Substitutions in a nanobody directed against an anti-sigma factor antagonist

The nanobody covers a surface of helices, strands and loops on its target, an anti-sigma factor antagonist from Alphaproteobacteria. The patch is rich in arginine and also presents phenylalanine, valine and tryptophan side chains.

Target sequence: MPAMRRQIDVQTEQRHGYTVIRPRGEIDLHVSNDLRHALLKAVNAGAHVIVDMAGVNYIDSSGIASLIEAFQRARTRDQRFRLAAVPDSAMRVMRIAQLDRVFWIYDTVAAAAGEDA

Starting nanobody: QVQLQESGGGLVQPGGSLTLSCAASGYTLFIKAMGWFRQAPGKENEGVAAILLDDGRATYADSVKGRFTISRDNAKDTVYLRMNSLKPEDTAIYYCASSTAETTSFSSFNYWGQGTQVTVSS

In silico complex, binder last:
Amino acid sequence: MPAMRRQIDVQTEQRHGYTVIRPRGEIDLHVSNDLRHALLKAVNAGAHVIVDMAGVNYIDSSGIASLIEAFQRARTRDQRFRLAAVPDSAMRVMRIAQLDRVFWIYDTVAAAAGEDA
Amino acid sequence: QVQLQESGGGLVQPGGSLTLSCAASGYTLFIKAMGWFRQAPGKENEGVAAILLDDGRATYADSVKGRFTISRDNAKDTVYLRMNSLKPEDTAIYYCASSTAETTSFSSFNYWGQGTQVTVSS
Repeated sequence: MPAMRRQIDVQTEQRHGYTVIRPRGEIDLHVSNDLRHALLKAVNAGAHVIVDMAGVNYIDSSGIASLIEAFQRARTRDQRFRLAAVPDSAMRVMRIAQLDRVFWIYDTVAAAAGEDA
Repeated sequence: QVQLQESGGGLVQPGGSLTLSCAASGYTLFIKAMGWFRQAPGKENEGVAAILLDDGRATYADSVKGRFTISRDNAKDTVYLRMNSLKPEDTAIYYCASSTAETTSFSSFNYWGQGTQVTVSS
């Protein structure tokens, strides 16, 4: 059986001037290009982006690389790129590479969107 | 590490304008805010303006509000301070600063450049 080519479930919606992207499941090298494509599509369209990580139960270096690429693209366009609801497992991976200090990380999508101010 | 390179200082008459630039290099993805401080002879260092790189929110010292504007160009890792209606009391060494904290509070800045002189004299 070839390695099962999974597609990541990625939902998008508009919220308070942001495109919210909701990947779900395990993000690894088999699906990281799908995540990368969804993120860059929103950034290239000029959107401010919130990635809702609540449904991400695993992420490896390939998934992290996709987030970094989208973040850098958004930054060069002066677009906001924020992470919300990052589970402890993903946060631990990010902390190893000090990426918790790079990303703009919020506890909830509402906080990332500025709704609880 | 981060390096900060200021430019754009000089001599200008009262009422004149200058724009300062600060280019950041090195580990710039860790920078959350950039800003400007100044020190006049015989005076304490004071914050002038600060900007969050994510959304462009800015904070200004009361003494410069309405005359100075801070802006950012993240593609170039550069911030600018556009100074209009300059007064002799604006004469100072202006320092670019950066912060890894998500705030424009002047107390959060812990990296400074070497400074650029602005002299406003009649």

All structures and effects on binding described here are computed predictions, not measurements. Numbering is sequential along each chain rather than by an antibody scheme, and residues belong to the binder unless assigned to the target. Each mutant is made from, and compared with, the best design so far.

(1) Asp54Phe replaces a CDR2 aspartate that lies against target Arg80 and Trp104 and forms a salt bridge with target Arg82. The substitution is predicted to weaken binding and is dropped. The nanobody can no longer be placed reliably, perhaps because a bulky, neutral ring cannot replace the charge pair.

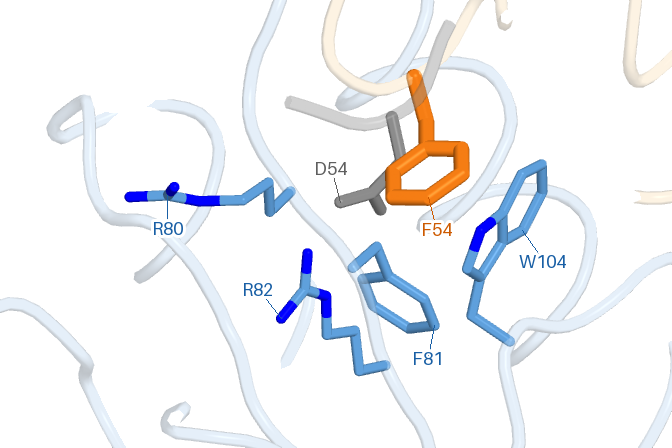
Asp54Phe beside target Arg80, Arg82 and Trp104, with the old side chain gray, the new one orange and target residues blue. Here and below, any dashes link polar atoms that lie close in one sampled model; the text goes by what most predictions agree on, which may be fewer bonds.

(2) Leu53Gly+Glu102Asp alters a CDR2 leucine that grazes target Arg75 and a CDR3 glutamate that rests on target Trp104 and hydrogen-bonds to target Tyr106. The modelled interaction gets stronger, and both substitutions are kept. Gly53 now brushes target Trp104, while Asp102 lies against that tryptophan and shifts its hydrogen bond there. Framework Arg72 gains a salt bridge with target Asp78, which is no longer near the like charge of binder Asp73, and backbone hydrogen bonds rearrange. The smaller side chains may let the nanobody seat better, although their effects are not separated here.

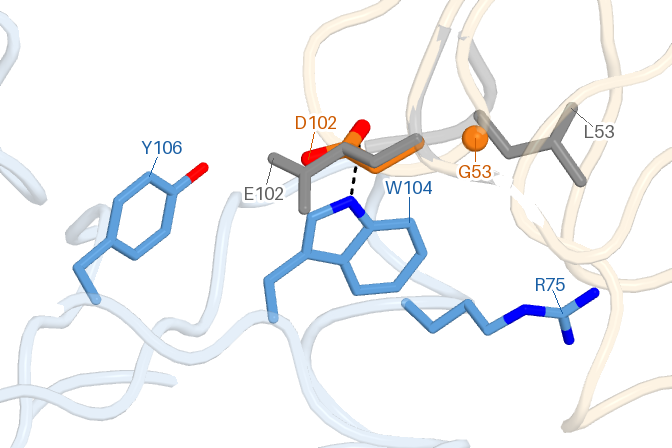
Leu53Gly+Glu102Asp with target Arg75, Trp104 and Tyr106.

(3) Leu29Phe+Phe30Ile changes adjacent CDR1 residues, the leucine touching target Gln72 and Val102 and the phenylalanine target Gln98, Arg101 and Val102. This mutant is expected to be a weaker binder and is set aside. Its position on the target is uncertain. Both side chains remain hydrophobic, so a mismatch of shape at one or both sites is plausible.

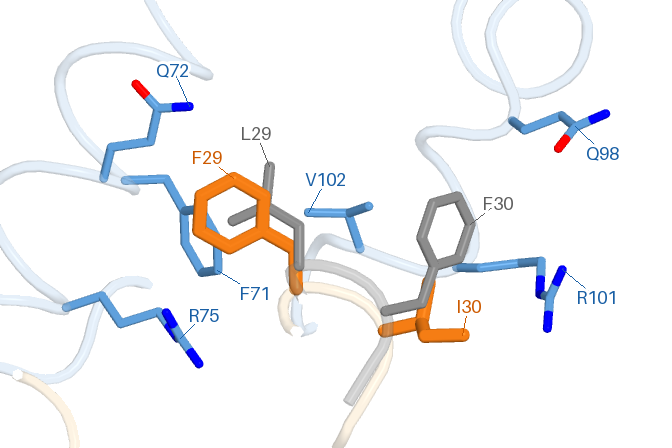
Leu29Phe+Phe30Ile among target Phe71, Gln72, Gln98, Arg101 and Val102.

(4) Lys32Asp+Asp102Glu affects two residues in contact with target Trp104. Lys32 also touches target Val102 and hydrogen-bonds to the backbone of target Arg101 and Phe103. The pair is predicted to be very harmful and is discarded. No dependable binding geometry emerges. Since the starting design accommodates Glu102, suspicion falls on Asp32, which cannot donate hydrogen bonds to backbone carbonyls, but it is not tested alone.

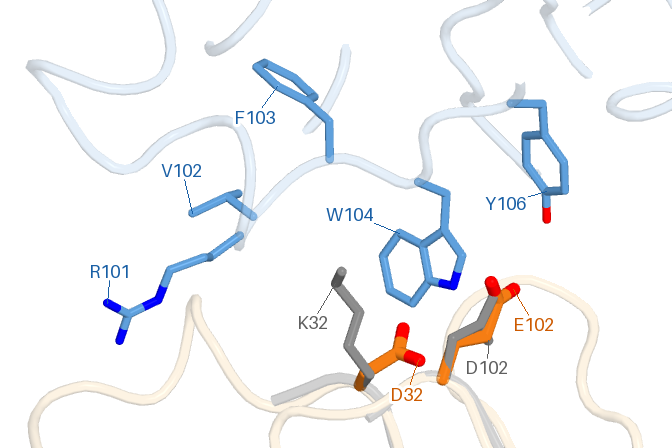
Lys32Asp+Asp102Glu, overlaid on the earlier design's pose, with target Arg101, Val102, Phe103 and Trp104.

(5) Asp55Glu lengthens a CDR2 acid that contacts target Arg80 and pairs with target Arg82. Predicted binding is essentially unchanged, so Asp55 stays. Glutamate keeps the salt bridge but gives up the contact with target Arg80, which apparently contributes little.

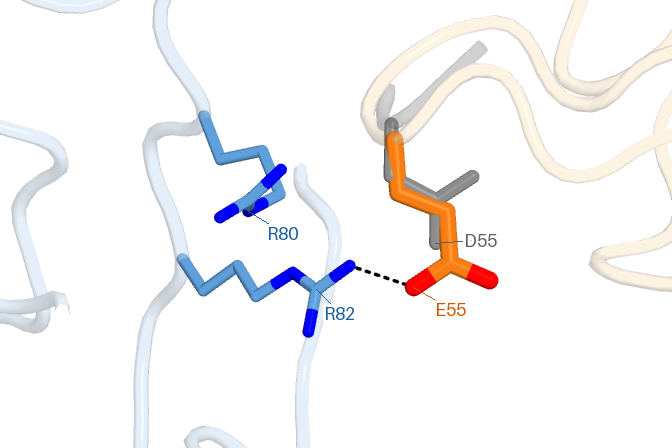
Asp55Glu with target Arg80 and Arg82.

(6) Thr28Ile replaces a CDR1 threonine in marginal contact with target Arg75. It is predicted to strengthen binding and is carried forward. Isoleucine touches that arginine just as lightly. Elsewhere, Asn74 settles against target Asp78, Ala75 leaves target Thr76, and Asp55 loses its salt bridge. These contacts do not readily explain the gain.

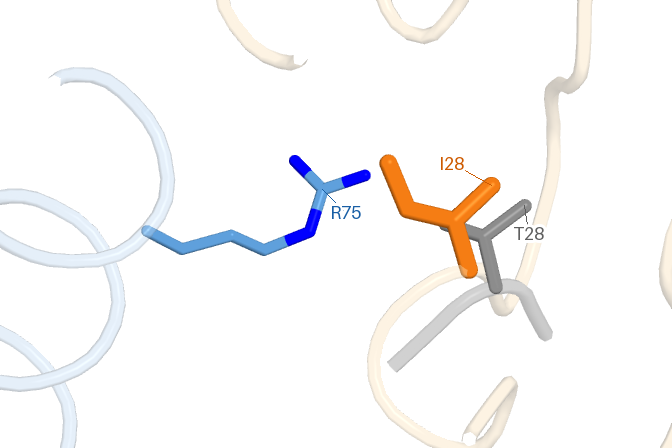
Thr28Ile next to target Arg75.

(7) Thr103Pro changes a CDR3 residue with no persistent target contact. The modelled interaction gets much stronger, and the proline is retained. It makes no lasting contact either, and the interface even loses some packing at Lys32 and Asn74, along with the hydrogen bond from Asp102 to target Trp104. Proline restricts the backbone, so it may hold CDR3 in a favorable shape.

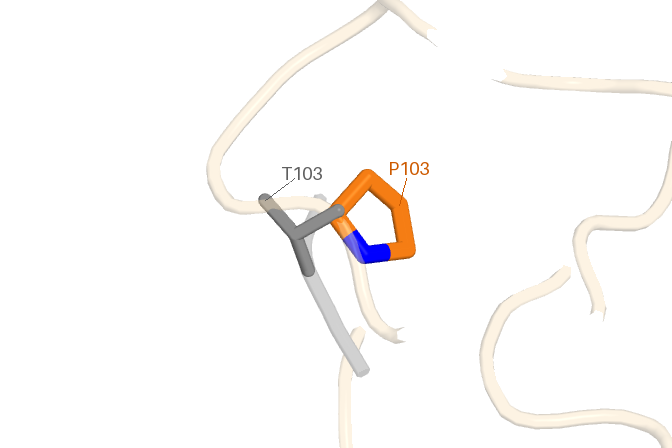
Thr103Pro, with no target residue near enough to draw.

(8) Ile28Glu+Gly53Met replaces residues that lightly touch target Arg75 and Trp104, respectively. The mutant is far inferior by the score and is not kept. Glu28 forms a backbone hydrogen bond with target Arg75, whereas Met53 finds no stable partner. Asp55 regains its salt bridge, but Asp102 leaves target Trp104 and Asp73 again approaches the like-charged target Asp78. Either substitution could be shifting how the nanobody sits.

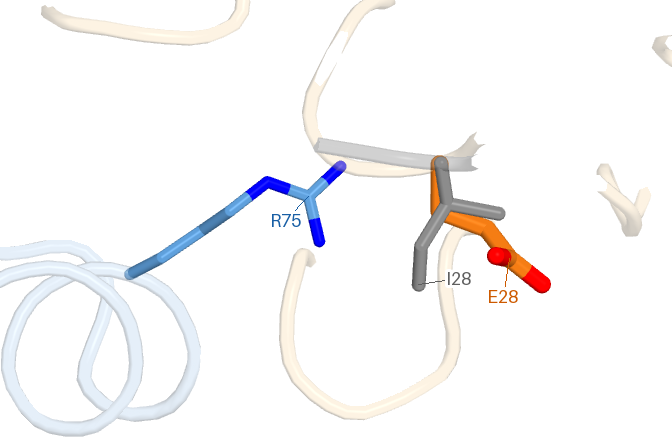
The Ile28Glu substitution of this pair, with target Arg75.

(9) Ser105Asp adds a charge at a CDR3 position that does not consistently reach the target. It is predicted to be harmless but brings no gain, and Ser105 remains. The aspartate also lacks a regular partner, which probably explains the indifference.

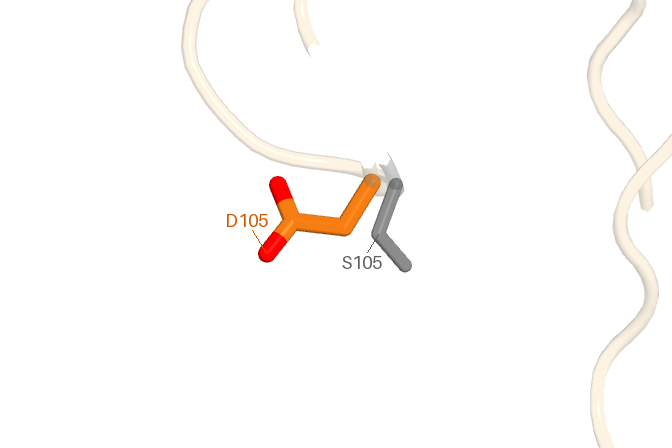
Ser105Asp, with no target residue within drawing range.

(10) Ile28Lys puts a positive charge where isoleucine skims target Arg75. The modelled interaction gets weaker, so Ile28 is preserved. Lysine makes similarly slight contact, and neighboring Leu29 loses its packing against target Phe71. Repulsion from the arginine may disturb CDR1.

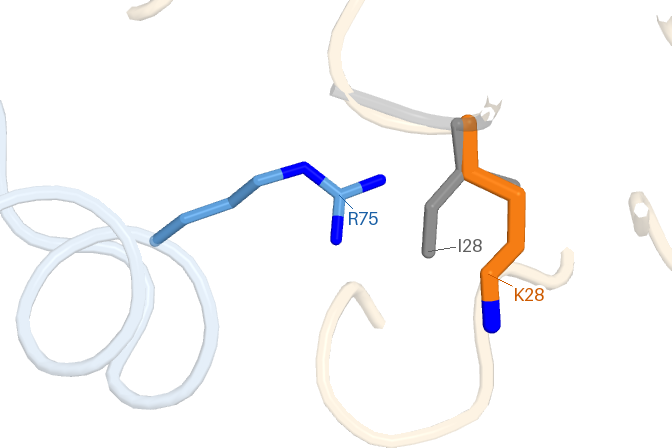
Ile28Lys beside target Arg75.

(11) Gly53Met, now on its own, adds a side chain where glycine just reaches target Trp104. It is predicted to weaken binding greatly and is rejected. Methionine only grazes target Arg75. Asp55 recovers its contacts with target Arg80 and Arg82, while Asp73 moves near target Asp78. The resemblance to mutant 8 suggests that bulk at position 53 is enough to force a less favorable fit.

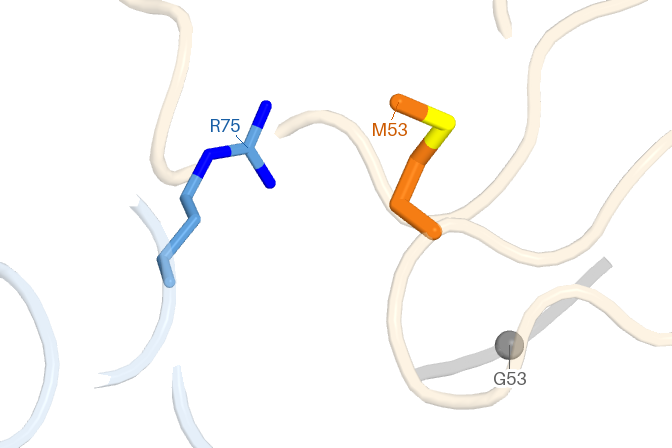
Gly53Met with target Arg75, the earlier binder overlaid on the new pose.

(12) Asp102Tyr puts an aromatic ring in place of the acid lying against target Trp104. A weaker binder is expected, and Asp102 stays. Tyrosine rests on the same tryptophan, so the contacts give no clear reason. A small acid may simply suit this arginine-rich surface better.

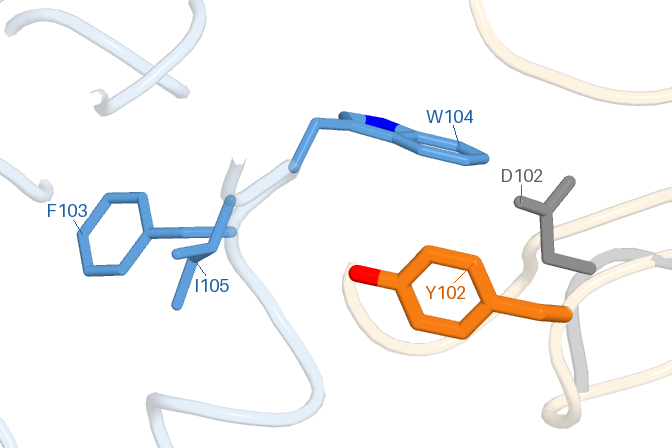
Asp102Tyr with target Phe103, Trp104 and Ile105.

(13) Gly53Asn places a modest polar side chain on the residue bordering target Trp104. The substitution is predicted to be very harmful and is not adopted. Asparagine establishes no lasting target contact. The difficulty thus seems to extend beyond large hydrophobic groups, and may reflect a need for glycine's small size or backbone freedom.

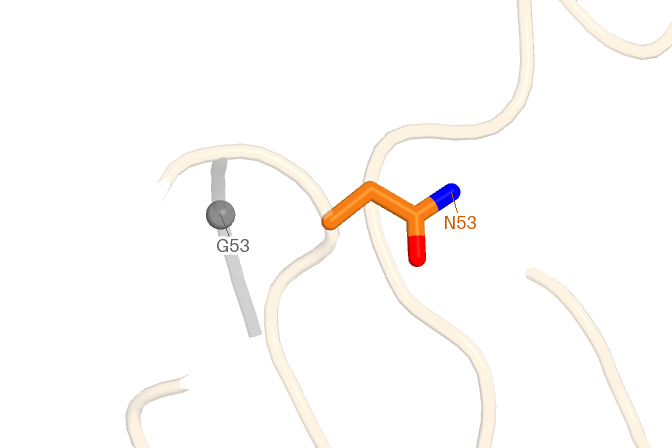
Gly53Asn, the earlier binder overlaid on the new pose, with no target residue close enough to show.

(14) Gly53Leu+Phe106Tyr restores the original leucine where glycine brushes target Trp104, and adds a hydroxyl to a CDR3 residue without regular target contact. The modelled interaction gets much weaker, and neither substitution is kept. Neither new side chain engages the target steadily. Asp102 loses target Trp104, although Asp55 and Arg72 gain contacts. The other results at position 53 make leucine the likelier cause, without excluding the tyrosine.

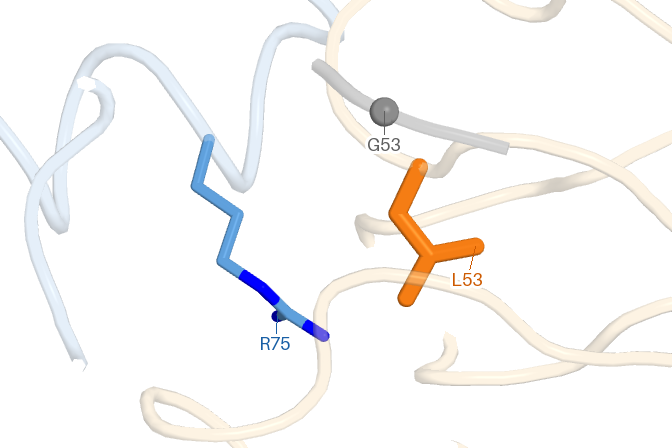
Gly53Leu with target Arg75, the earlier binder superimposed on the new pose.

(15) Asp54Val puts a small, branched hydrophobic residue in place of the aspartate touching target Arg80, Arg82 and Trp104. This mutant is expected to be a far weaker binder and is dropped. As with phenylalanine, no reliable placement results. Two neutral replacements of different size both do poorly, pointing to the lost salt bridge with target Arg82.

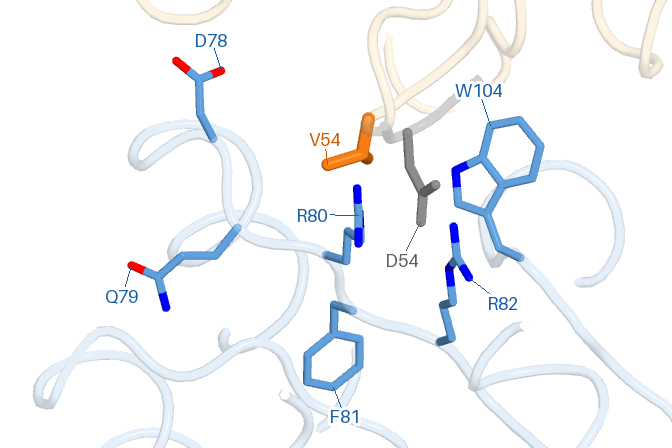
Asp54Val with target Asp78, Arg80, Arg82 and Trp104.

(16) Phe30Leu removes the ring that lies across target Gln98, Arg101 and Val102. The mutant is comparable by the score, and Phe30 is left in place. Leucine contacts only target Arg101, suggesting that a smaller hydrophobic side chain suffices.

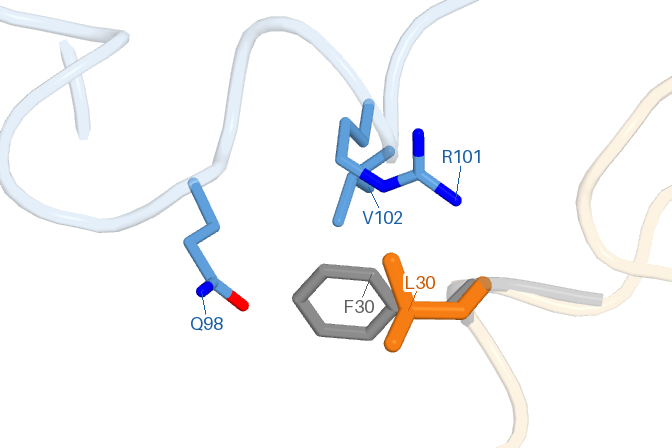
Phe30Leu with target Gln98, Arg101 and Val102.

The best design overall is mutant 7, carrying Thr28Ile+Leu53Gly+Glu102Asp+Thr103Pro. Its interface is confidently modelled, and it is expected to be a much stronger binder than the starting nanobody.

Final sequence: QVQLQESGGGLVQPGGSLTLSCAASGYILFIKAMGWFRQAPGKENEGVAAILGDDGRATYADSVKGRFTISRDNAKDTVYLRMNSLKPEDTAIYYCASSTADPTSFSSFNYWGQGTQVTVSS

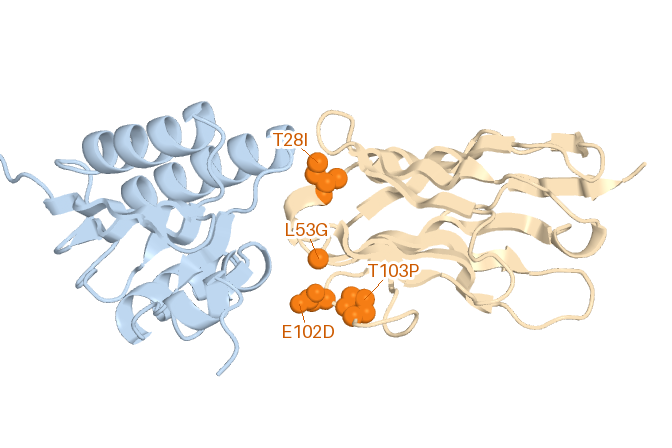
The final complex, with the target pale blue, the binder pale orange and side chains that differ from the start as orange spheres.

On this target, the predictions favor an aspartate at binder position 54 to pair with target Arg82, and a lysine at 32 to hydrogen-bond to the backbone of target Arg101 through Phe103. Both also lie against target Trp104, as does Asp102, which is preferred to tyrosine. Hydrophobic Leu29 and Phe30 cover the region around target Phe71 and Val102, with leucine acceptable at 30. Framework Asn74 hydrogen-bonds to target Arg75 and Asp78, and binder Asp77 pairs with that arginine.

The predictions also favor glycine at 53, proline at 103 and isoleucine at 28, despite little or no direct contact, while the Asp55 salt bridge appears dispensable. They disfavor larger residues at 53, hydrophobic residues at 54, lysine at 28, the Leu29Phe+Phe30Ile pair and, probably, charge reversal at 32.